# Fitting a minibinder to a Flammeovirga Hpt domain

A phenylalanine stood out on the helical surface of our target, an Hpt domain-containing protein from Flammeovirga. In the starting design, a three-helix minibinder of 63 residues, side chains from different parts of the chain gathered around its ring. Every structure and outcome here was computed, not measured, with each effect judged by how a model rated the predicted interface.

The target sequence: MKPNYFTTYTTIPLLKLKIWTEIQTFAINEYQLKGLVESFEQDLHDLINSARSGLKNDNQQCIFEAMHTLKGIAGTLGATRLHKMAQGAEKLSIKRLQEKRIIDQIEQCGNASLKAMNSSSE

The starting binder: MESIVNLIASIFKALSGGDEEEEISEEAVEEAAESVLESIEKNGHISARALYEAMQDIRDALQ

Here is the predicted structure of the unmutated complex.
Amino acid sequence: MKPNYFTTYTTIPLLKLKIWTEIQTFAINEYQLKGLVESFEQDLHDLINSARSGLKNDNQQCIFEAMHTLKGIAGTLGATRLHKMAQGAEKLSIKRLQEKRIIDQIEQCGNASLKAMNSSSE
Amino acid sequence: MESIVNLIASIFKALSGGDEEEEISEEAVEEAAESVLESIEKNGHISARALYEAMQDIRDALQ
């Protein structure tokens, strides 16, 4: 049985607490933290849609740019599993991305990261 | 200002693997912190994109 892409990353935590705790400490009130998480959610949505458009249009560069940007944003916020998955995905061909539905798995990881962020802020 | 400077520096250090030139980083970090504060003022909250762009700006300043 071939290992799927998602299983490869399940040992990496969703959040790197060294970074995420610093952000929480800086965001003194829940409005600041909620706004940050909502902006990340919007960026995730937009970048996943861009990657999906790239898959549909056979546009490798569009997919690369979406994953590269997602990698940067995720790393900055401490979404370390998502960061690593995006880093892996930006290197993959369209055929490889489609065979394993990797963009879908990255979306699932992003949603899990958001849920973890919201749980720690509430 | 100090708390946002510390946040920016901590994030950048974590992204860079922990080894950073202190002299140049301080000035670049302060400029990035000012940009993030301006973004907070305009948006009403911290923006994920603004933090990411701040990291890119610090990296660019080191070149």

That ring was target Phe26, met by binder Ser3, Ile4, Leu7, Ile40 and Ile46. The binder's first helix continued across target Ile23 and Ile19, while its third lay against Phe40, Leu77 and Ile73. We will compare each mutant with the parent, meaning the best design up to that point.

## Around target Lys18, Phe26 and Thr76

Binder Ser10 to Tyr, on helix 1, ranked better. The serine had only grazed target Glu22, whereas the tyrosine lay against both Glu22 and Lys18 and hydrogen-bonded to the Lys18 backbone. A ring can cover the carbon stems of charged side chains while its hydroxyl finds a polar partner, which plausibly helped here. This mutant became the parent.

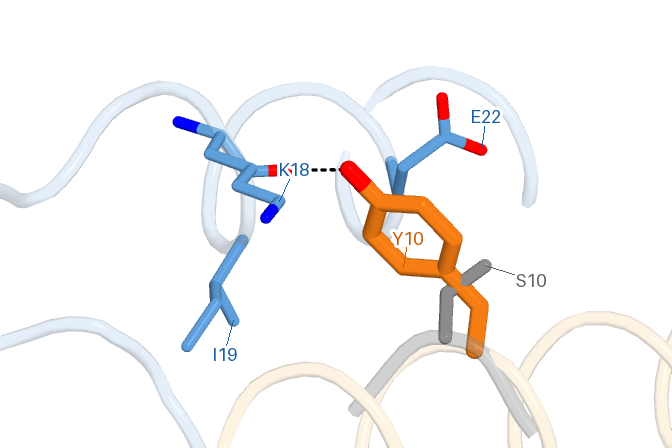
Binder Ser10 to Tyr near target Lys18, Ile19 and Glu22, with the old side chain gray, the new one orange and target residues blue. The close-ups each come from a single predicted structure, whose polar contacts are dashed; the text follows the consensus of the predictions, so the two can differ.

Ile46 to Gln, in the binder loop before helix 3, ranked far worse. The isoleucine had rested on target Phe26 and Leu36, and with glutamine the model could not place the binder reliably. An amide is a poor partner for two hydrophobic side chains, so the loop had probably lost an anchor.

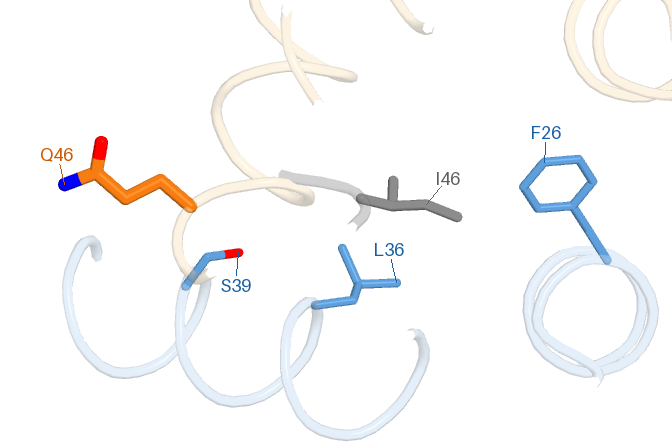
Binder Ile46 to Gln, laid onto the parent's pose, with target Phe26, Leu36 and Ser39.

On binder helix 3, Met55 to Phe also ranked far worse. A marginal touch on target Thr76 became real packing, and binder Gly44 and Ile46 gained backbone hydrogen bonds to target Gln32. Those gains did not explain the drop, though a rigid ring may have fitted less easily than flexible methionine.

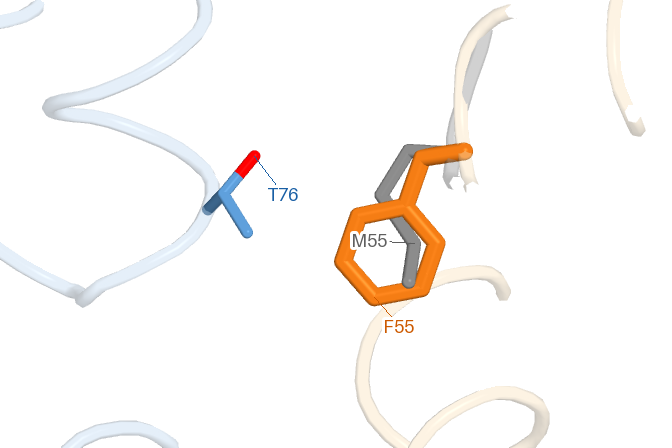
Binder Met55 to Phe beside target Thr76.

## The loops and the end of helix 2

Asn43 to Arg, at the end of binder helix 2, left the ranking about where it was. The asparagine had no consistent partner, and the arginine merely brushed target Tyr31. The loop's hydrogen bonds to target Gln32 appeared again, with no evident benefit, and the parent kept its asparagine.

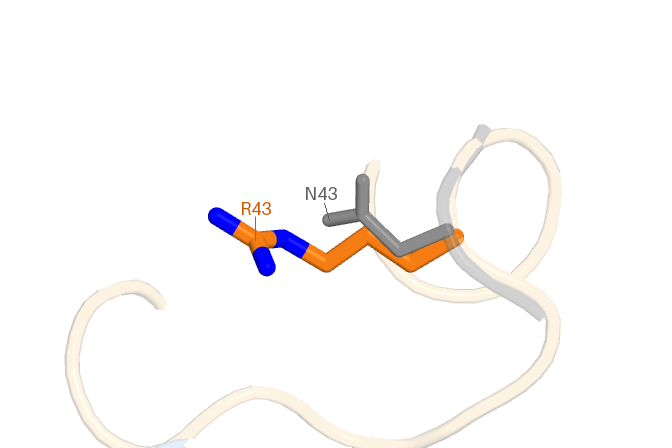
Binder Asn43 to Arg, with no target residue close enough to draw.

Binder Gly18 to Val, in the loop after helix 1, ranked better. Neither residue made a lasting contact with the target, so the contacts offered no explanation. Valine might have restrained a floppy loop, but that is conjecture. From here the parent carried both Tyr10 and Val18.

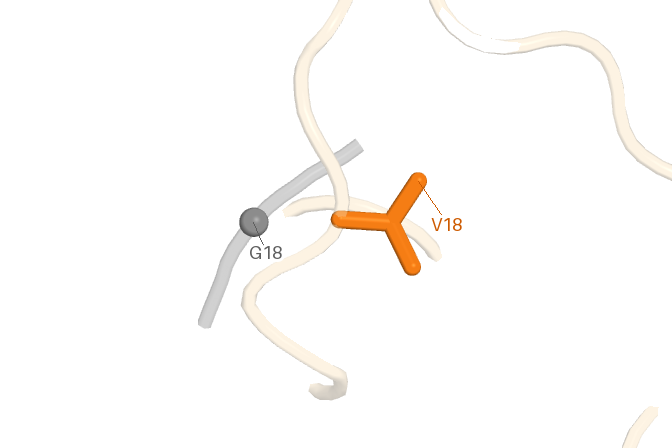
Binder Gly18 to Val, with no target residue near enough to be shown.

In the binder's other loop, His45 to Arg ranked worse. The histidine had sat on target Gly35 and hydrogen-bonded to its backbone. Arginine still covered Gly35, reached Tyr31 and formed a salt bridge with Glu38, but the bond to Gly35 went, as did binder Ile46's packing on target Leu36 and Leu15's on Thr76. An exposed charge pair seemed poor compensation for that close fit.

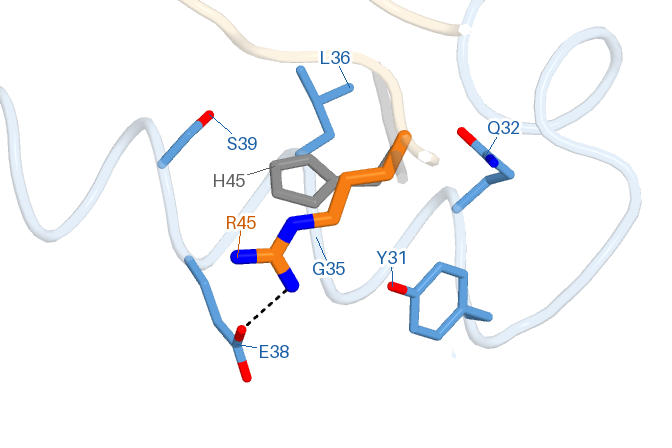
Binder His45 to Arg among target Tyr31, Gly35 and Glu38.

## Helices 1 and 3 across the hydrophobic patch

The mutant with Leu51 to Phe, on binder helix 3, ranked far worse. Leucine had lightly touched target Leu36, Thr76 and Leu77. The ring pressed on Thr76 alone, and binder Arg49 lost its packing on target Ile73, suggesting that the new shape had disturbed the seating of the helix.

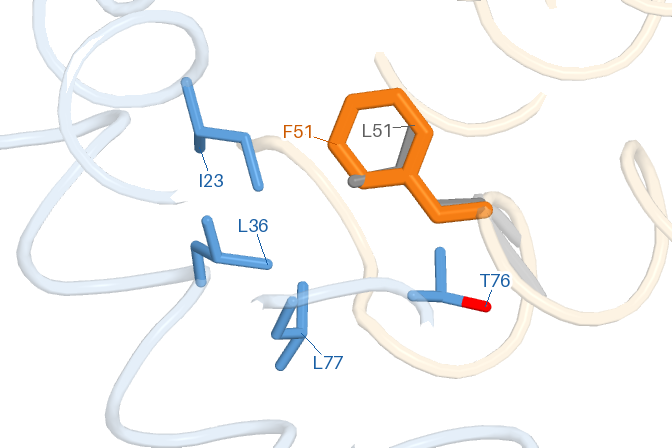
Binder Leu51 to Phe with target Ile23, Leu36, Thr76 and Leu77.

Ala14 to Leu, on binder helix 1, ranked worse. Leucine kept alanine's contact with target Ile19 and added Lys18, while binder Ile11 also reached Ile19. The added contacts left the decline unexplained, although a small residue may simply have let the helix settle more comfortably.

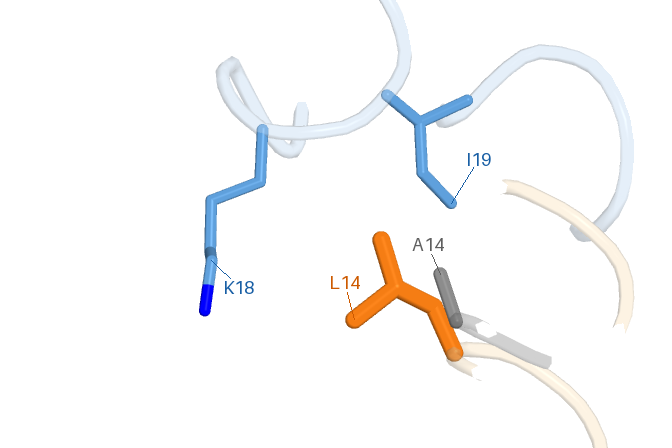
Binder Ala14 to Leu against target Lys18 and Ile19.

A far worse ranking came with Ala48 to Asp, on binder helix 3. The alanine had tucked its methyl group against target Phe40 and Leu77, with its backbone hydrogen-bonded to Ser39. The mutant had no dependable predicted pose. Burying a carboxylate in a tight hydrophobic space, near the like charge of target Asp43, would be expected to cost a great deal.

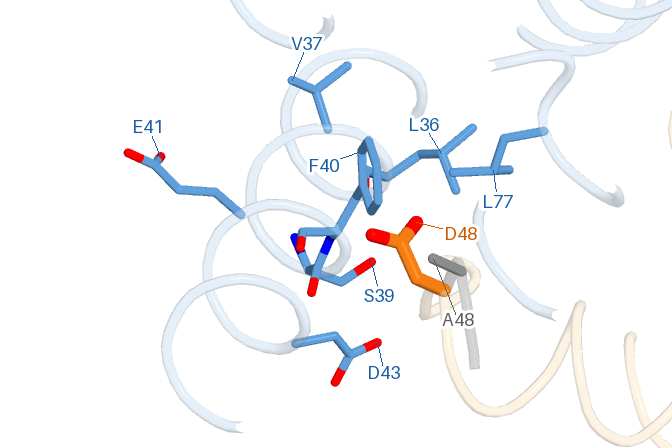
Binder Ala48 to Asp, laid onto the parent's pose, with target Ser39, Phe40, Asp43 and Leu77.

Ile11 to Met, in the middle of binder helix 1, ranked far worse. Isoleucine had spanned target Ile23 and Thr76; methionine kept Ile23 but traded Thr76 for Phe26. Binder Tyr10 lost its hold on target Lys18, and Ser3 came off Phe26. Hydrophobicity alone was apparently insufficient, and the branched shape may have kept the helix in position.

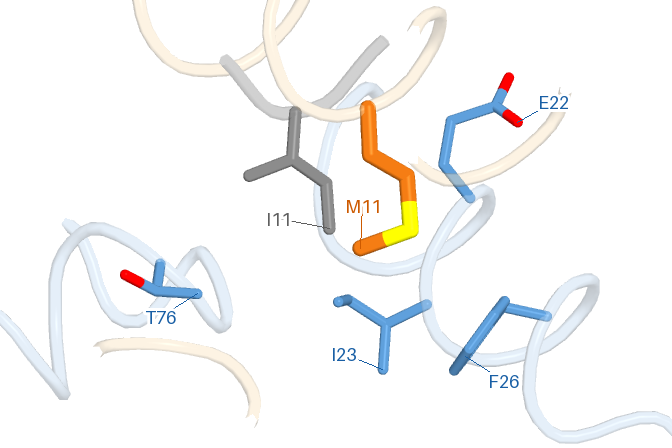
Binder Ile11 to Met with target Ile23, Phe26 and Thr76.

Tyr52 to Arg, on binder helix 3, ranked worse. The tyrosine had covered target Gly72 and Ile73, and arginine touched both while extending to Thr69. However, binder Ala48 lost target Leu77, and Arg49 lost Ile73. Glycine leaves a flat patch on a helix, which a ring probably covered better than a flexible, charged chain.

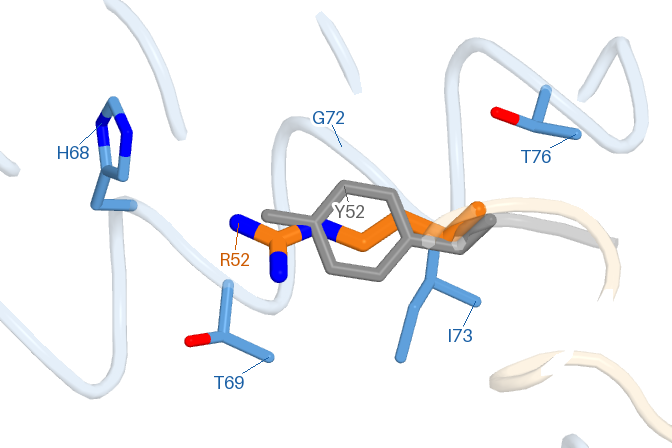
Binder Tyr52 to Arg over target Thr69, Gly72 and Ile73.

## From target Phe26 to Glu22 and Phe40

Near the start of binder helix 1, Ile4 to Leu ranked about level with the parent. Both side chains leaned on target Phe26, so this position seemed to accept either shape of a medium-sized hydrophobic residue. The substitution was not carried forward.

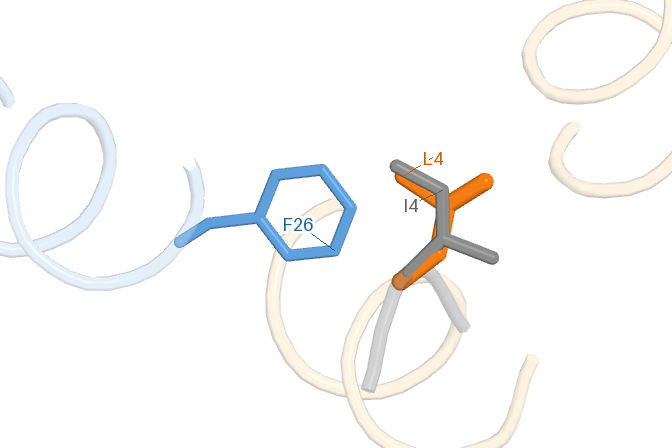
Binder Ile4 to Leu beside target Phe26.

Binder Tyr10 to Arg ranked far worse. Arginine made a salt bridge with target Glu22, but gave up the tyrosine's packing and its hydrogen bond to the Lys18 backbone. Contacts changed all along helix 1: binder Leu7 left target Glu22 and Ile23, while Ile8 and Ile11 met Phe26. The helix seemed to have shifted, and pairing charges did not make up for it.

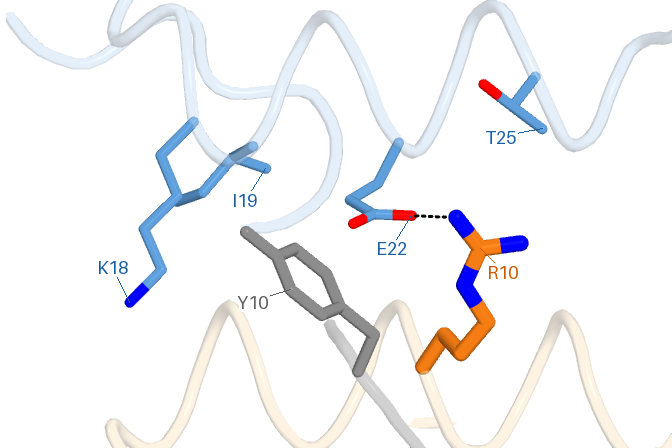
Binder Tyr10 to Arg near target Lys18, Ile19, Glu22 and Thr25.

Binder Ala48 to Ile ranked far worse too. Isoleucine preserved the backbone bond to target Ser39 and the packing on Phe40 and Leu77, and also touched Leu36, Ile73 and Thr76. Yet binder Leu15, Ile46 and Arg49 lost their packing on those same residues (Thr76, Leu36 and Ile73, respectively). The larger side chain probably acted as a wedge. Together with the aspartate, it suggested that this space had room for little more than a methyl group.

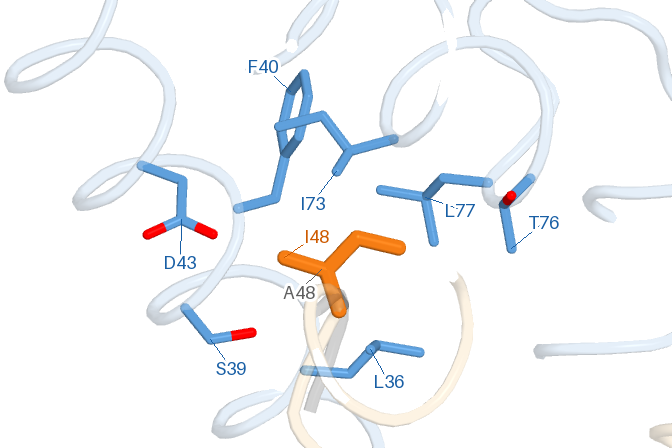
Binder Ala48 to Ile among target Leu36, Ser39, Phe40, Ile73, Thr76 and Leu77.

Ile8 to Leu, on binder helix 1, made no real difference to the ranking. Neither residue engaged the target consistently, as one might expect for a conservative substitution outside the contact face. The parent stayed as it was.

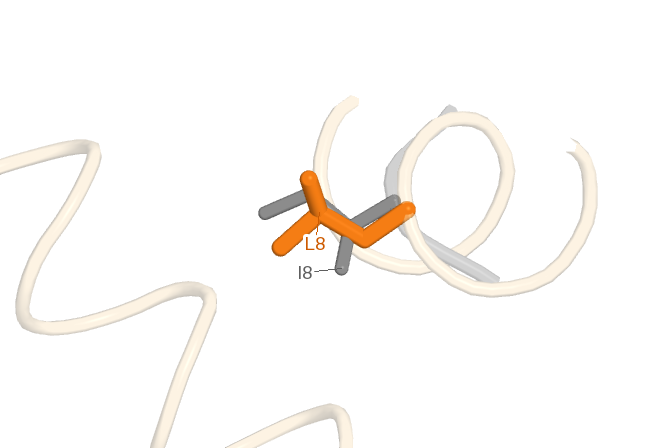
Binder Ile8 to Leu, with no target residue within drawing range.

## Beside target Thr76, Tyr31 and Lys18

With Ile11 to Arg, the binder ranked far worse. Arginine lay on target Ile19 and hydrogen-bonded to the Thr76 backbone, abandoning isoleucine's packing on Ile23 and Thr76. As with methionine, binder Ser3 left target Phe26 and Tyr10 lost its bond to Lys18. Both long, unbranched replacements thus appeared to unsettle helix 1, and this one also brought a charge into hydrophobic surroundings.

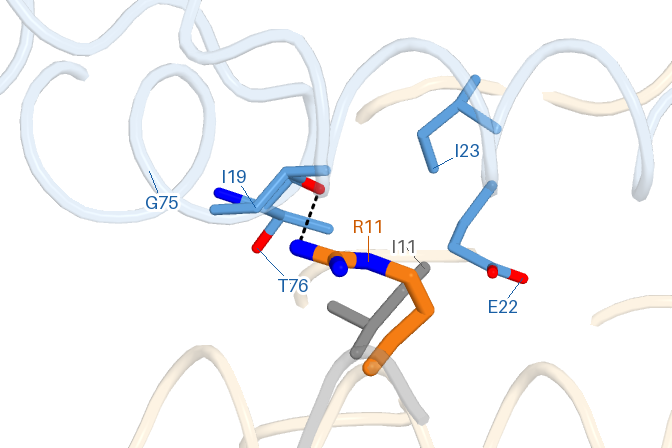
Binder Ile11 to Arg with target Ile19, Ile23 and Thr76.

Gly44 to Leu, in the binder loop after helix 2, ranked far worse. The glycine had scarcely touched target Tyr31, yet without it the model found no convincing pose. Glycine can adopt backbone angles that strain other residues, so it may have allowed the turn that presented binder His45 and Ile46 to the target.

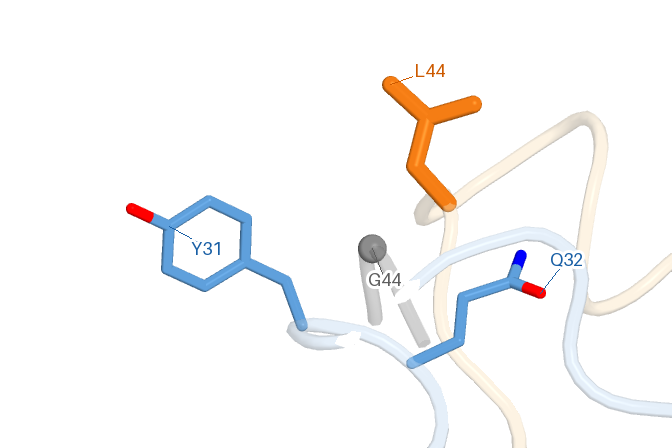
Binder Gly44 to Leu, with target Tyr31 and Gln32.

Binder Tyr10 to Trp ranked far worse. Like tyrosine, tryptophan lay against target Lys18 and Glu22 and hydrogen-bonded to the Lys18 backbone, so the contacts could not account for the result. Perhaps the bulkier ring made them only with strain. Among serine, arginine, tryptophan and tyrosine, the predictions singled out tyrosine.

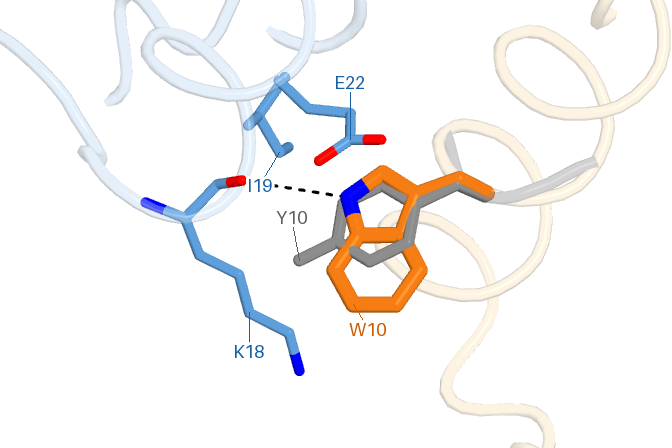
Binder Tyr10 to Trp near target Lys18, Ile19 and Glu22.

Leu51 to Ile, on binder helix 3, ranked far worse. Like phenylalanine, isoleucine exchanged light touches on target Leu36, Thr76 and Leu77 for packing on Thr76 alone. A new backbone hydrogen bond between binder Ile46 and target Leu36 did not rescue it. Since isoleucine and leucine are the same size, shape was the likelier issue, possibly within the binder's own core.

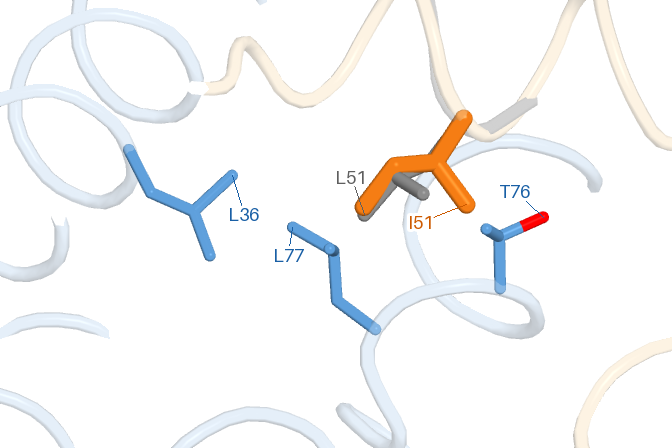
Binder Leu51 to Ile with target Leu36, Thr76 and Leu77.

## The whole interface

The best design overall combined Ser10 to Tyr with Gly18 to Val. It ranked far better than the starting binder, and its interface was predicted with confidence.

The final binder: MESIVNLIAYIFKALSGVDEEEEISEEAVEEAAESVLESIEKNGHISARALYEAMQDIRDALQ

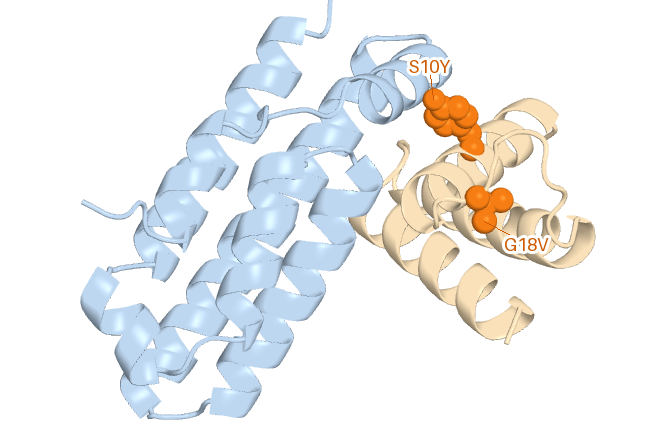
The final complex, with the target pale blue, the binder pale orange and the side chains that differ from the start as orange spheres.

So what did this target want? The predictions favored hydrophobic side chains over target Phe26, Ile23 and Leu36: isoleucine or leucine at binder position 4, and isoleucine at 11 and 46. Binder Leu7, Leu15 and the Arg49 salt bridge to target Asp43 also carried the interface, but were never varied. Rings were favored at binder Tyr10 against target Lys18 and Glu22, His45 on Gly35, and Tyr52 on Gly72 and Ile73.

Small residues were preferred at binder Ala14, facing target Ile19, and especially at Ala48, facing Phe40 and Leu77. The predictions also favored Val18, Gly44, Leu51 and Met55 in the binder, although these touched the target little or not at all.

They argued against polar or charged groups on the hydrophobic patch, extra bulk where the fit was already close, and trading a ring for a salt bridge. Above all, they favored side chains that fitted while leaving their neighbors' contacts in place.